# Designing a minibinder against HisH

The target is imidazole glycerol phosphate synthase subunit HisH, from Alphaproteobacteria.

Target sequence: MKKLATIVDYGLGNIVSAQQSFLKVVQDNSLDIDVIISHDPEKIKSSSYIVLPGQGAFQSCMDGLNNIDGMVDILEQCVLKNKVPFLGICVGMQLLADESYENGKHKGLGWIGGSIKKLFGPNLKFPHMGWNNVKIRESFPKMIFSKENKDFYFVHSYYFECLNKKNIIGSTKYGLNFASIIGKENIYGVQFHPEKSSVQGLQLIKNFLSI

Starting binder: QDYFDEFFDFMQFFYDQRGGYFDEAAFDFYTRYNRRNFNERDYREMERFFSSQYGDEFEEFFRRR

Co-folded model of the target and the binder:
């Protein structure tokens, strides 16, 4: 039976662009994977890969997930219990935190310890918008990236401050050094947009679909 | 001469007006450029693109610039 990669539609995020990038990787590499967009917990239940995109305010994205009856429960069952490979994109990565300080204090999914905080730095424009370099941790397993520094496309005003540094796979400098790639077991998150990051973004998606 | 700075200012304004969100059209437009490849012609294309996509919603921003 064909594997299923599901892009979660909870009303936020660039889901069509994400699906198109995943489909391109599947087609270019002849992978036996169906790529769907779904807001239905029953369809998510059978996923071999789960992708959570996100844009906008942290609270809006959490409200979007919580407003779909059974969605958070099924994501926890698939990802935390059944260890389905998971990728959070931009705000979708940030939702993995314990809490966010964007426009008040808001609870996240709590899958990776940490907090979402506002970017800062002297003489910088915000949001952080544009191409920037990601430095991969020397000890990172080869499942996601080569150890070469790569450029990816960013647009965000907040960043994930990890409680445990072992969860930081890649970092980027913009004012401060922030975690641009995080991970814990089967759970991965990227602050940048791989669906908009050209060849390097497609390579990340290919590596994710090889887990 | 700082057309990229004007571009950034508009994209920041757009992003803030939309609550920290780029729709697909704005995001596709925005990702085409960086400081090295953005000039006055690109800026005028941006004005036309956003006027076409969103009507006069951002007319006041462009008029005051």
């Amino acid at each position: 039976m064909k594997k299923l990669a599901t892009i979660v539609d909870y009303g936020l995020g660039n889901i069509v662009s994400a699906q198109q990038s995943f489909l391109k990787v599947v087609q270019d590499n002849s992978l036996d994977i169906d790529v769907i967009i779904s807001h239905d917990p029953e369809k998510i239940k059978s996923s071999s890969y789960i992708v959570l995109p996100g844009q906008g305010a942290f609270q809006s994205c959490m409200d979007g997930l919580n407003n779909i009856d059974g969605m958070v429960d099924i994501l926890e069952q698939c990802v935390l219990k059944n260890k389905v490979p998971f990728l959070g994109i931009c705000v979708g990565m940030q939702l993995l935190a314990d809490e966010s300080y964007e426009n008040g204090k808001h609870k996240g999914l709590g899958w990776i310890g940490g907090s979402i905080k506002k970017l800062f730095g002297p003489n910088l424009k915000f949001p952080h918008m544009g191409w920037n370099n990601v430095k991969i941790r020397e000890s990172f397993p080869k499942m996601i990236f080569s150890k070469e520094n790569k450029d990816f496309y960013f647009v965000h005003s907040y960043y994930f401050e990890c409680l445990n540094k072992k969860n930081i796979i890649g970092s980027t400098k913009y004012g401060l050094n922030f975690a641009s790639i995080i991970g814990k077991e089967n759970i991965y998150g990227v602050q940048f947009h791989p669906e908009k990051s050209s060849v390097q973004g497609l390579q990340l998606i290919k590596n994710f679909l090889s887990i | 001469q700082d057309y990229f700075d004007e571009f950034f200012d508009f994209m920041q304004f757009f992003y803030d007006q939309r609550g920290g969100y780029f729709d697909e059209a704005a995001f596709d437009f925005y990702t085409r450029y960086n400081r090295r490849n953005f000039n006055e012609r690109d800026y005028r294309e941006m004005e036309r693109f956003f006027s076409s996509q969103y009507g006069d919603e951002f007319e006041e921003f462009f008029r005051r610039r």

All structures and effects described here are a model's predictions, plausible but untested by experiment.

1. What happens when the binder changes D to Y at position 5 and Y to R at position 21? In the starting design, our first template, D5 in helix 1 forms a salt bridge with target K125, while loop residue Y21 hydrogen-bonds to the target's G13 backbone and rests against Q55. Predicted affinity decreases. The model cannot place this variant reliably, and either the lost charge pair or the lost ring could be responsible.

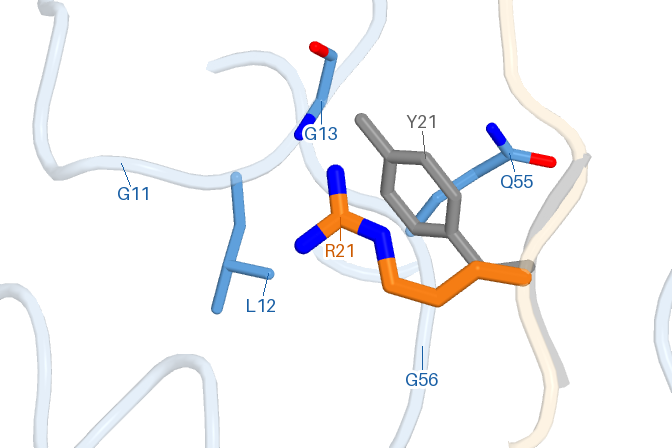
Y to R at position 21, overlaid on the template's pose near target G13 and Q55, with the old side chain gray, the new one orange and target residues blue. Only one of the repeated predictions is pictured each time, with dashes for its possible hydrogen bonds; the description keeps to bonds found in a majority of the models.

2. How does the binder respond to M to I at position 11 and G to Q at position 19? M11 in helix 1 lies against target M129, and G19 in the loop grazes target G56 and A57. Predicted affinity is essentially unchanged, so the template stays. Both new residues keep those contacts, suggesting that another hydrophobic side chain can serve at 11.

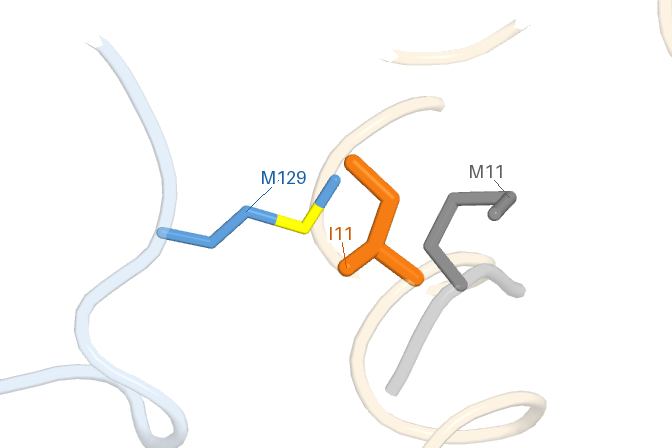
M to I at position 11, beside target M129.

3. What follows from F to Q at position 8, E to L at position 24 and T to V at position 31? F8 in helix 1 packs against target K125 and M129. In helix 2, E24 touches target N14, hydrogen-bonds to the S17 backbone and pairs with K196, while T31 meets target Y153 and K196. The variant's predicted affinity decreases. Its placement is uncertain, and the effects of losing a ring, a charge and a hydroxyl cannot be separated.

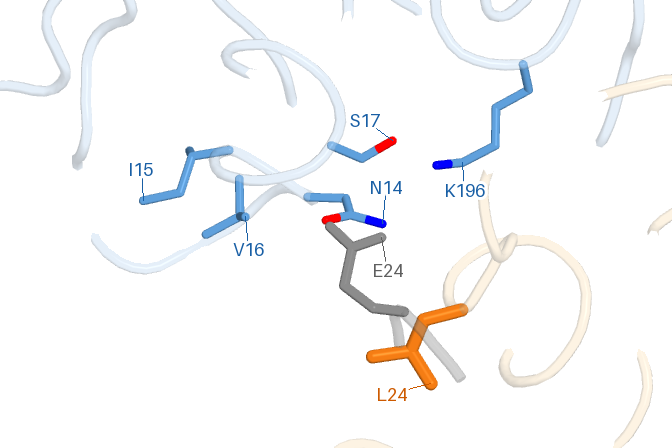
E to L at position 24, near target N14, S17 and K196.

4. What about D to S at position 9, E to S at position 24 and D to K at position 28? Each original acid forms a salt bridge: D9 in helix 1 with target K125, and E24 and D28 in helix 2 with target K196. Together, the mutations decrease predicted affinity. No dependable pose emerges, plausibly because the lysines lose these partners and the binder's K28 would repel target K196.

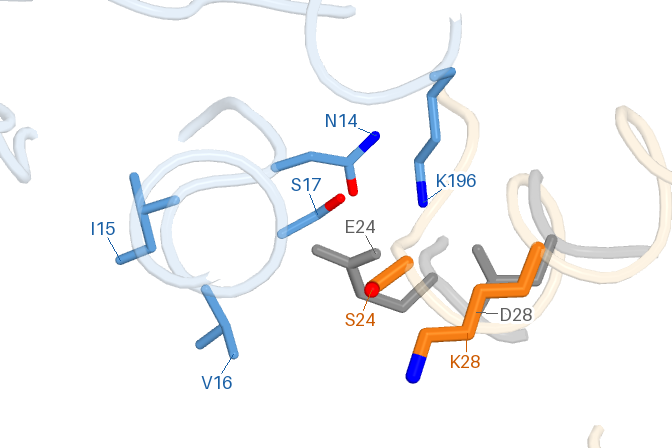
E to S at position 24 and D to K at position 28, near target S17 and K196.

5. What does F to A at position 27 do alone? This helix 2 ring nestles among target Y153, V155, H193 and K196. With alanine, predicted affinity decreases. The model no longer settles on a binding arrangement, probably because a methyl group cannot fill the ring's space.

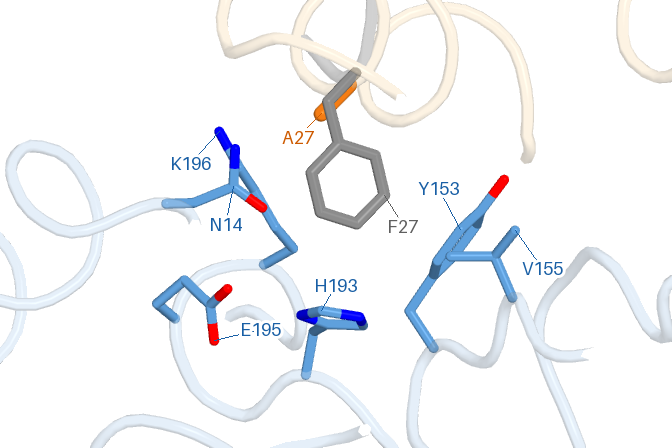
F to A at position 27, overlaid on the template's pose near target Y153, V155, H193 and K196.

6. And T to V at position 31 by itself? The helix 2 threonine sits against target Y153 and K196. Predicted affinity decreases here too, and the pose becomes unreliable. Valine is nearly the same shape, and the threonine has no identified hydrogen bond to the target, so the contacts leave this unexplained.

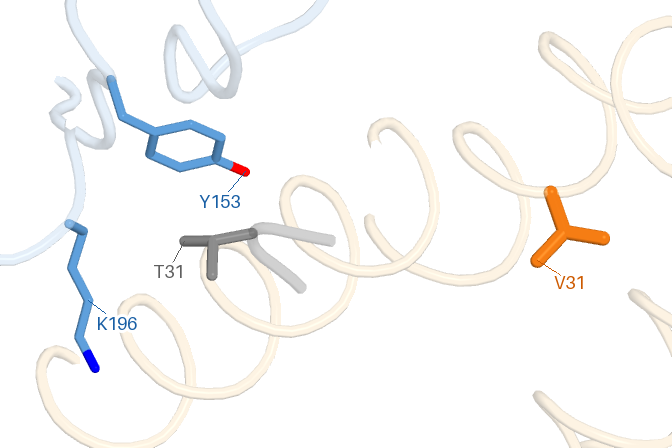
T to V at position 31, overlaid on the template's pose near target Y153 and K196.

7. What comes of Q to L at position 12, D to L at position 23 and E to N at position 24? Q12 in helix 1 hydrogen-bonds to the target's F126 backbone and touches P127. Loop residue D23 brushes target N14, and E24 engages target N14, S17 and K196. The result is a decrease in predicted affinity, with no trustworthy pose. Leucine's side chain cannot hydrogen-bond and asparagine has no charge, so several losses may contribute.

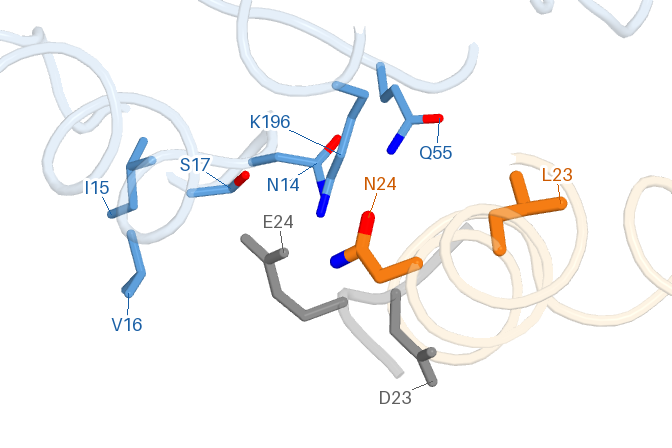
D to L at position 23 and E to N at position 24, overlaid on the template's pose near target N14, S17 and K196.

8. What is the effect of E to D at position 24? The glutamate in helix 2 spans target N14, S17 and K196. Predicted affinity increases, and this variant becomes the template. D24 hydrogen-bonds to S17 and keeps the K196 salt bridge. The shorter acid probably fits this polar spot with less flexibility to give up.

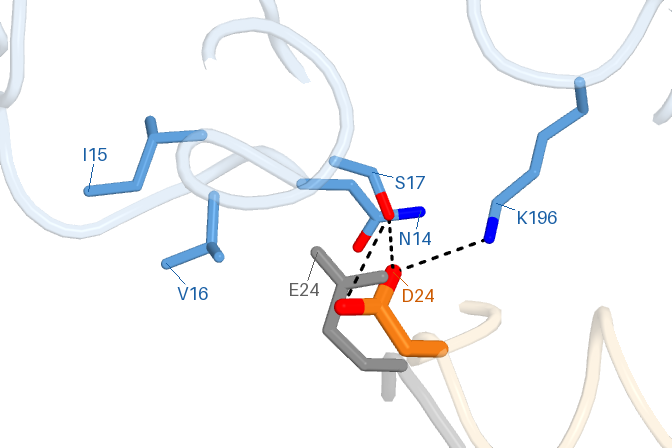
E to D at position 24, beside target N14, S17 and K196.

9. How do Q to H at position 12, F to Y at position 22 and D to Y at position 23 fare? Q12 bonds to the target's F126 backbone. In the loop, F22 packs against target M129 and V155 while its backbone bonds to N14 and Q55, and D23 skims target N14. Predicted affinity decreases sharply. The variant has no reliable placement. A hydroxyl at 22 may suit its hydrophobic surroundings poorly, but that mutation is not isolated.

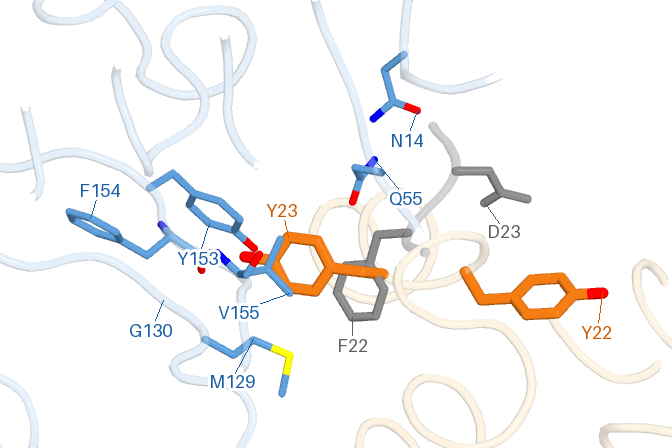
F to Y at position 22 and D to Y at position 23, overlaid on the template's pose near target N14, Q55, M129 and V155.

10. What happens with F to Y at position 8, Y to L at position 30 and T to P at position 31? F8 rests on target K125 and M129. In helix 2, Y30 bonds to the target's M129 backbone and packs against M129, G130 and Y153, while T31 now only grazes Y153. This combination increases predicted affinity, and all three mutations enter the template.

Y8 keeps its packing and adds hydrogen bonds to target Y174 and the backbones of K125, P127 and M129. L30 retains only Y153, whereas P31 packs against Y153 and W131 and makes a backbone hydrogen bond to W131. The gains at 8 and 31 may outweigh the losses at 30, though individual credit is unknown.

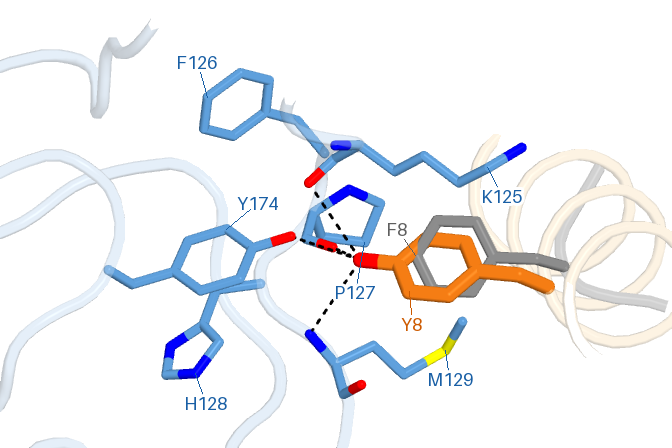
F to Y at position 8, among target K125, P127, M129 and Y174.

11. What about D to F at position 23 with N to A at position 34? Both are loop positions: D23 scarcely reaches target N14, and N34 has no consistent target partner. There is a large decrease in predicted affinity, and the pose is uncertain. Such sparse contacts do not explain it, although the binder's own loop shape could be disturbed.

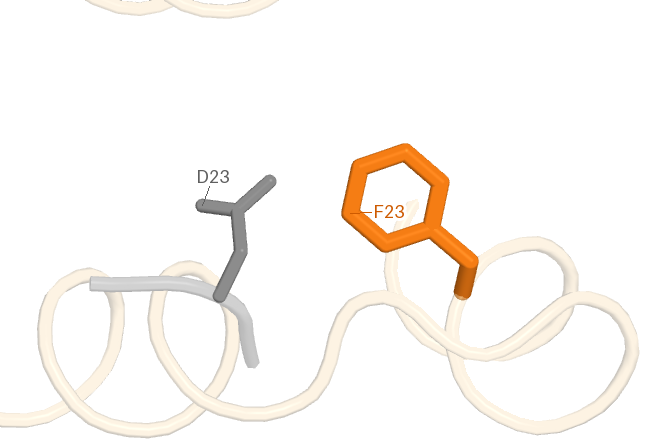
D to F at position 23, overlaid on the template's pose, with no target residue close enough to draw.

12. What does D to I at position 24 do? The aspartate in the template hydrogen-bonds to target N14 and S17 and pairs with K196. Predicted affinity decreases steeply, leaving no credible pose. Isoleucine's side chain can make none of these bonds. The site appears to want an acid, consistent with the losses in variants carrying leucine, serine or asparagine here.

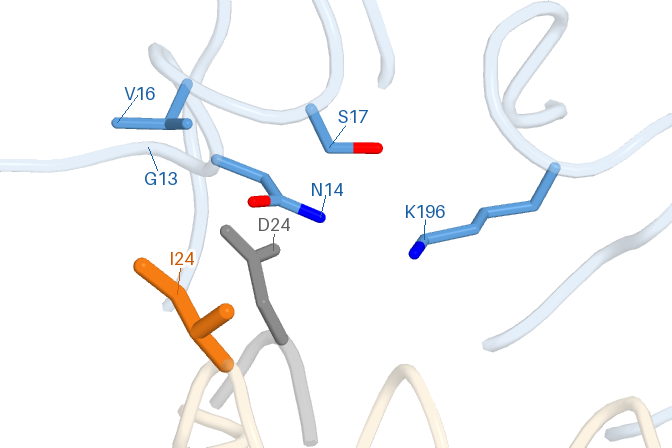
D to I at position 24, near target N14, S17 and K196.

13. How does N to R at position 34 turn out alone? The loop asparagine makes no lasting contact with the target. With arginine, predicted affinity increases, giving a new template. R34 lies against target W131 and forms a salt bridge with D151. Its length and positive charge likely suit this aromatic and acidic pair, even though binder Y21 and L30 lose some packing.

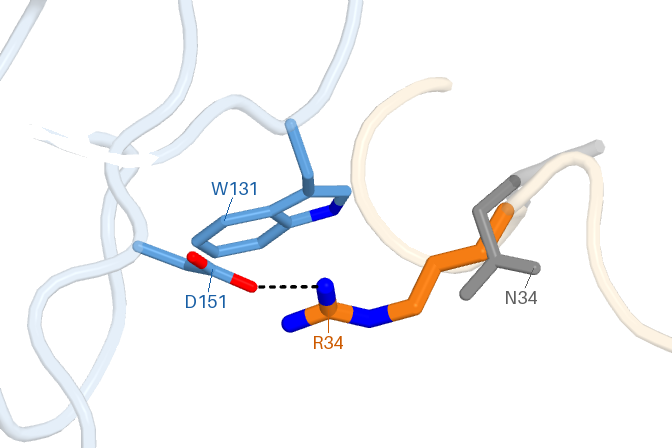
N to R at position 34, beside target W131 and D151.

14. What follows from Q to L at position 12, D to W at position 28 and R to E at position 34? Q12 bonds to the target's F126 backbone, D28 pairs with target K196, and R34 engages target W131 and D151. Predicted affinity decreases greatly. The replacements make only glancing contacts, and binder D24 also loses its bridge to K196. The combined loss of polar bonds is the likely cause, perhaps compounded by repulsion between E34 and target D151.

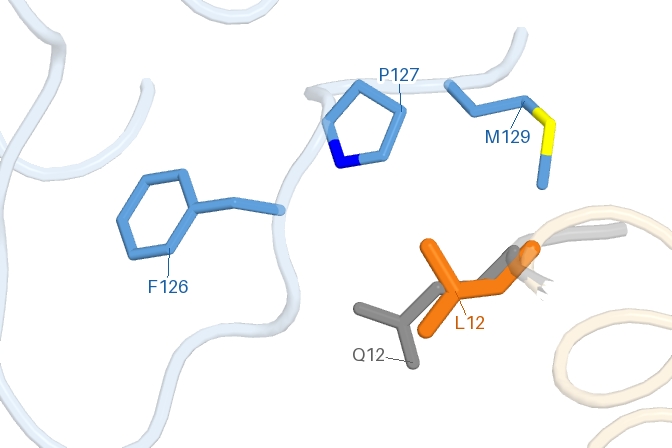
Q to L at position 12, near target F126, P127 and M129.

15. What comes of F to Y at position 4 and D to Y at position 16? Neither helix 1 residue touches the target consistently. The pair increases predicted affinity, and both mutations are kept. Y4 brushes target M129, Y16 packs against P127, and binder Y8 trades its bond to the M129 backbone for one to F126. A ring against proline is a plausible source of the gain, but Y16 is not tested alone.

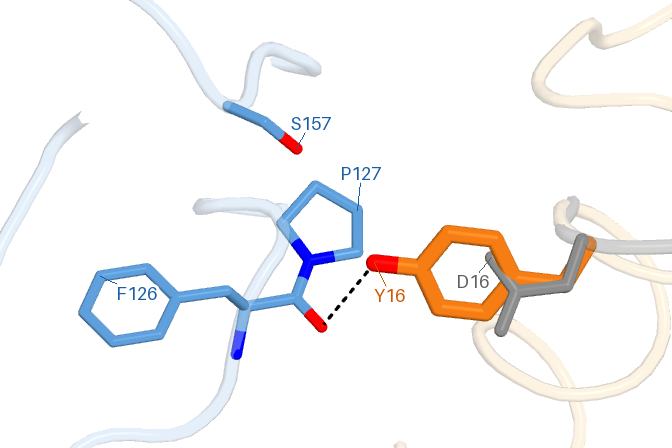
D to Y at position 16, near target F126, P127 and S157.

This last variant is the best overall, with a confidently modelled interface and far higher predicted affinity than the start. It carries forward Y4, Y8, Y16, D24, L30, P31 and R34.

Final binder: QDYYDEFYDFMQFFYYQRGGYFDDAAFDFLPRYRRRNFNERDYREMERFFSSQYGDEFEEFFRRR

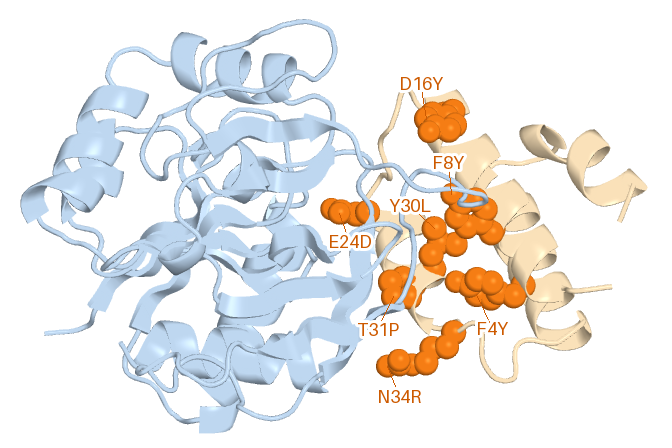
The final complex, with the target pale blue, the binder pale orange and side chains that differ from the start shown as orange spheres.

What does this target want from a binder? Along its K125 to M129 loop, the predictions favor tyrosines at binder positions 8, 15 and 16, an acid at 9, a hydrophobic residue at 11 and a hydrogen-bonding glutamine at 12. Binder Y21 and F22 supply rings against target Q55, M129 and V155. Much of this evidence comes from contacts or combined mutations.

Single mutations give firmer support to aspartate at 24 beside target N14 and S17, a large ring at 27 against Y153, V155 and H193, and arginine at 34 against W131 and D151. In the final model, binder D28 provides the salt bridge to target K196, and P31 fits against W131 and Y153.

The predictions argue against a hydrophobic residue at 24, alanine at 27 and valine at 31. More tentatively, they discourage stripping away the acids that face the target's lysines, reversing the charge at 34 or putting bulky hydrophobic residues at 23.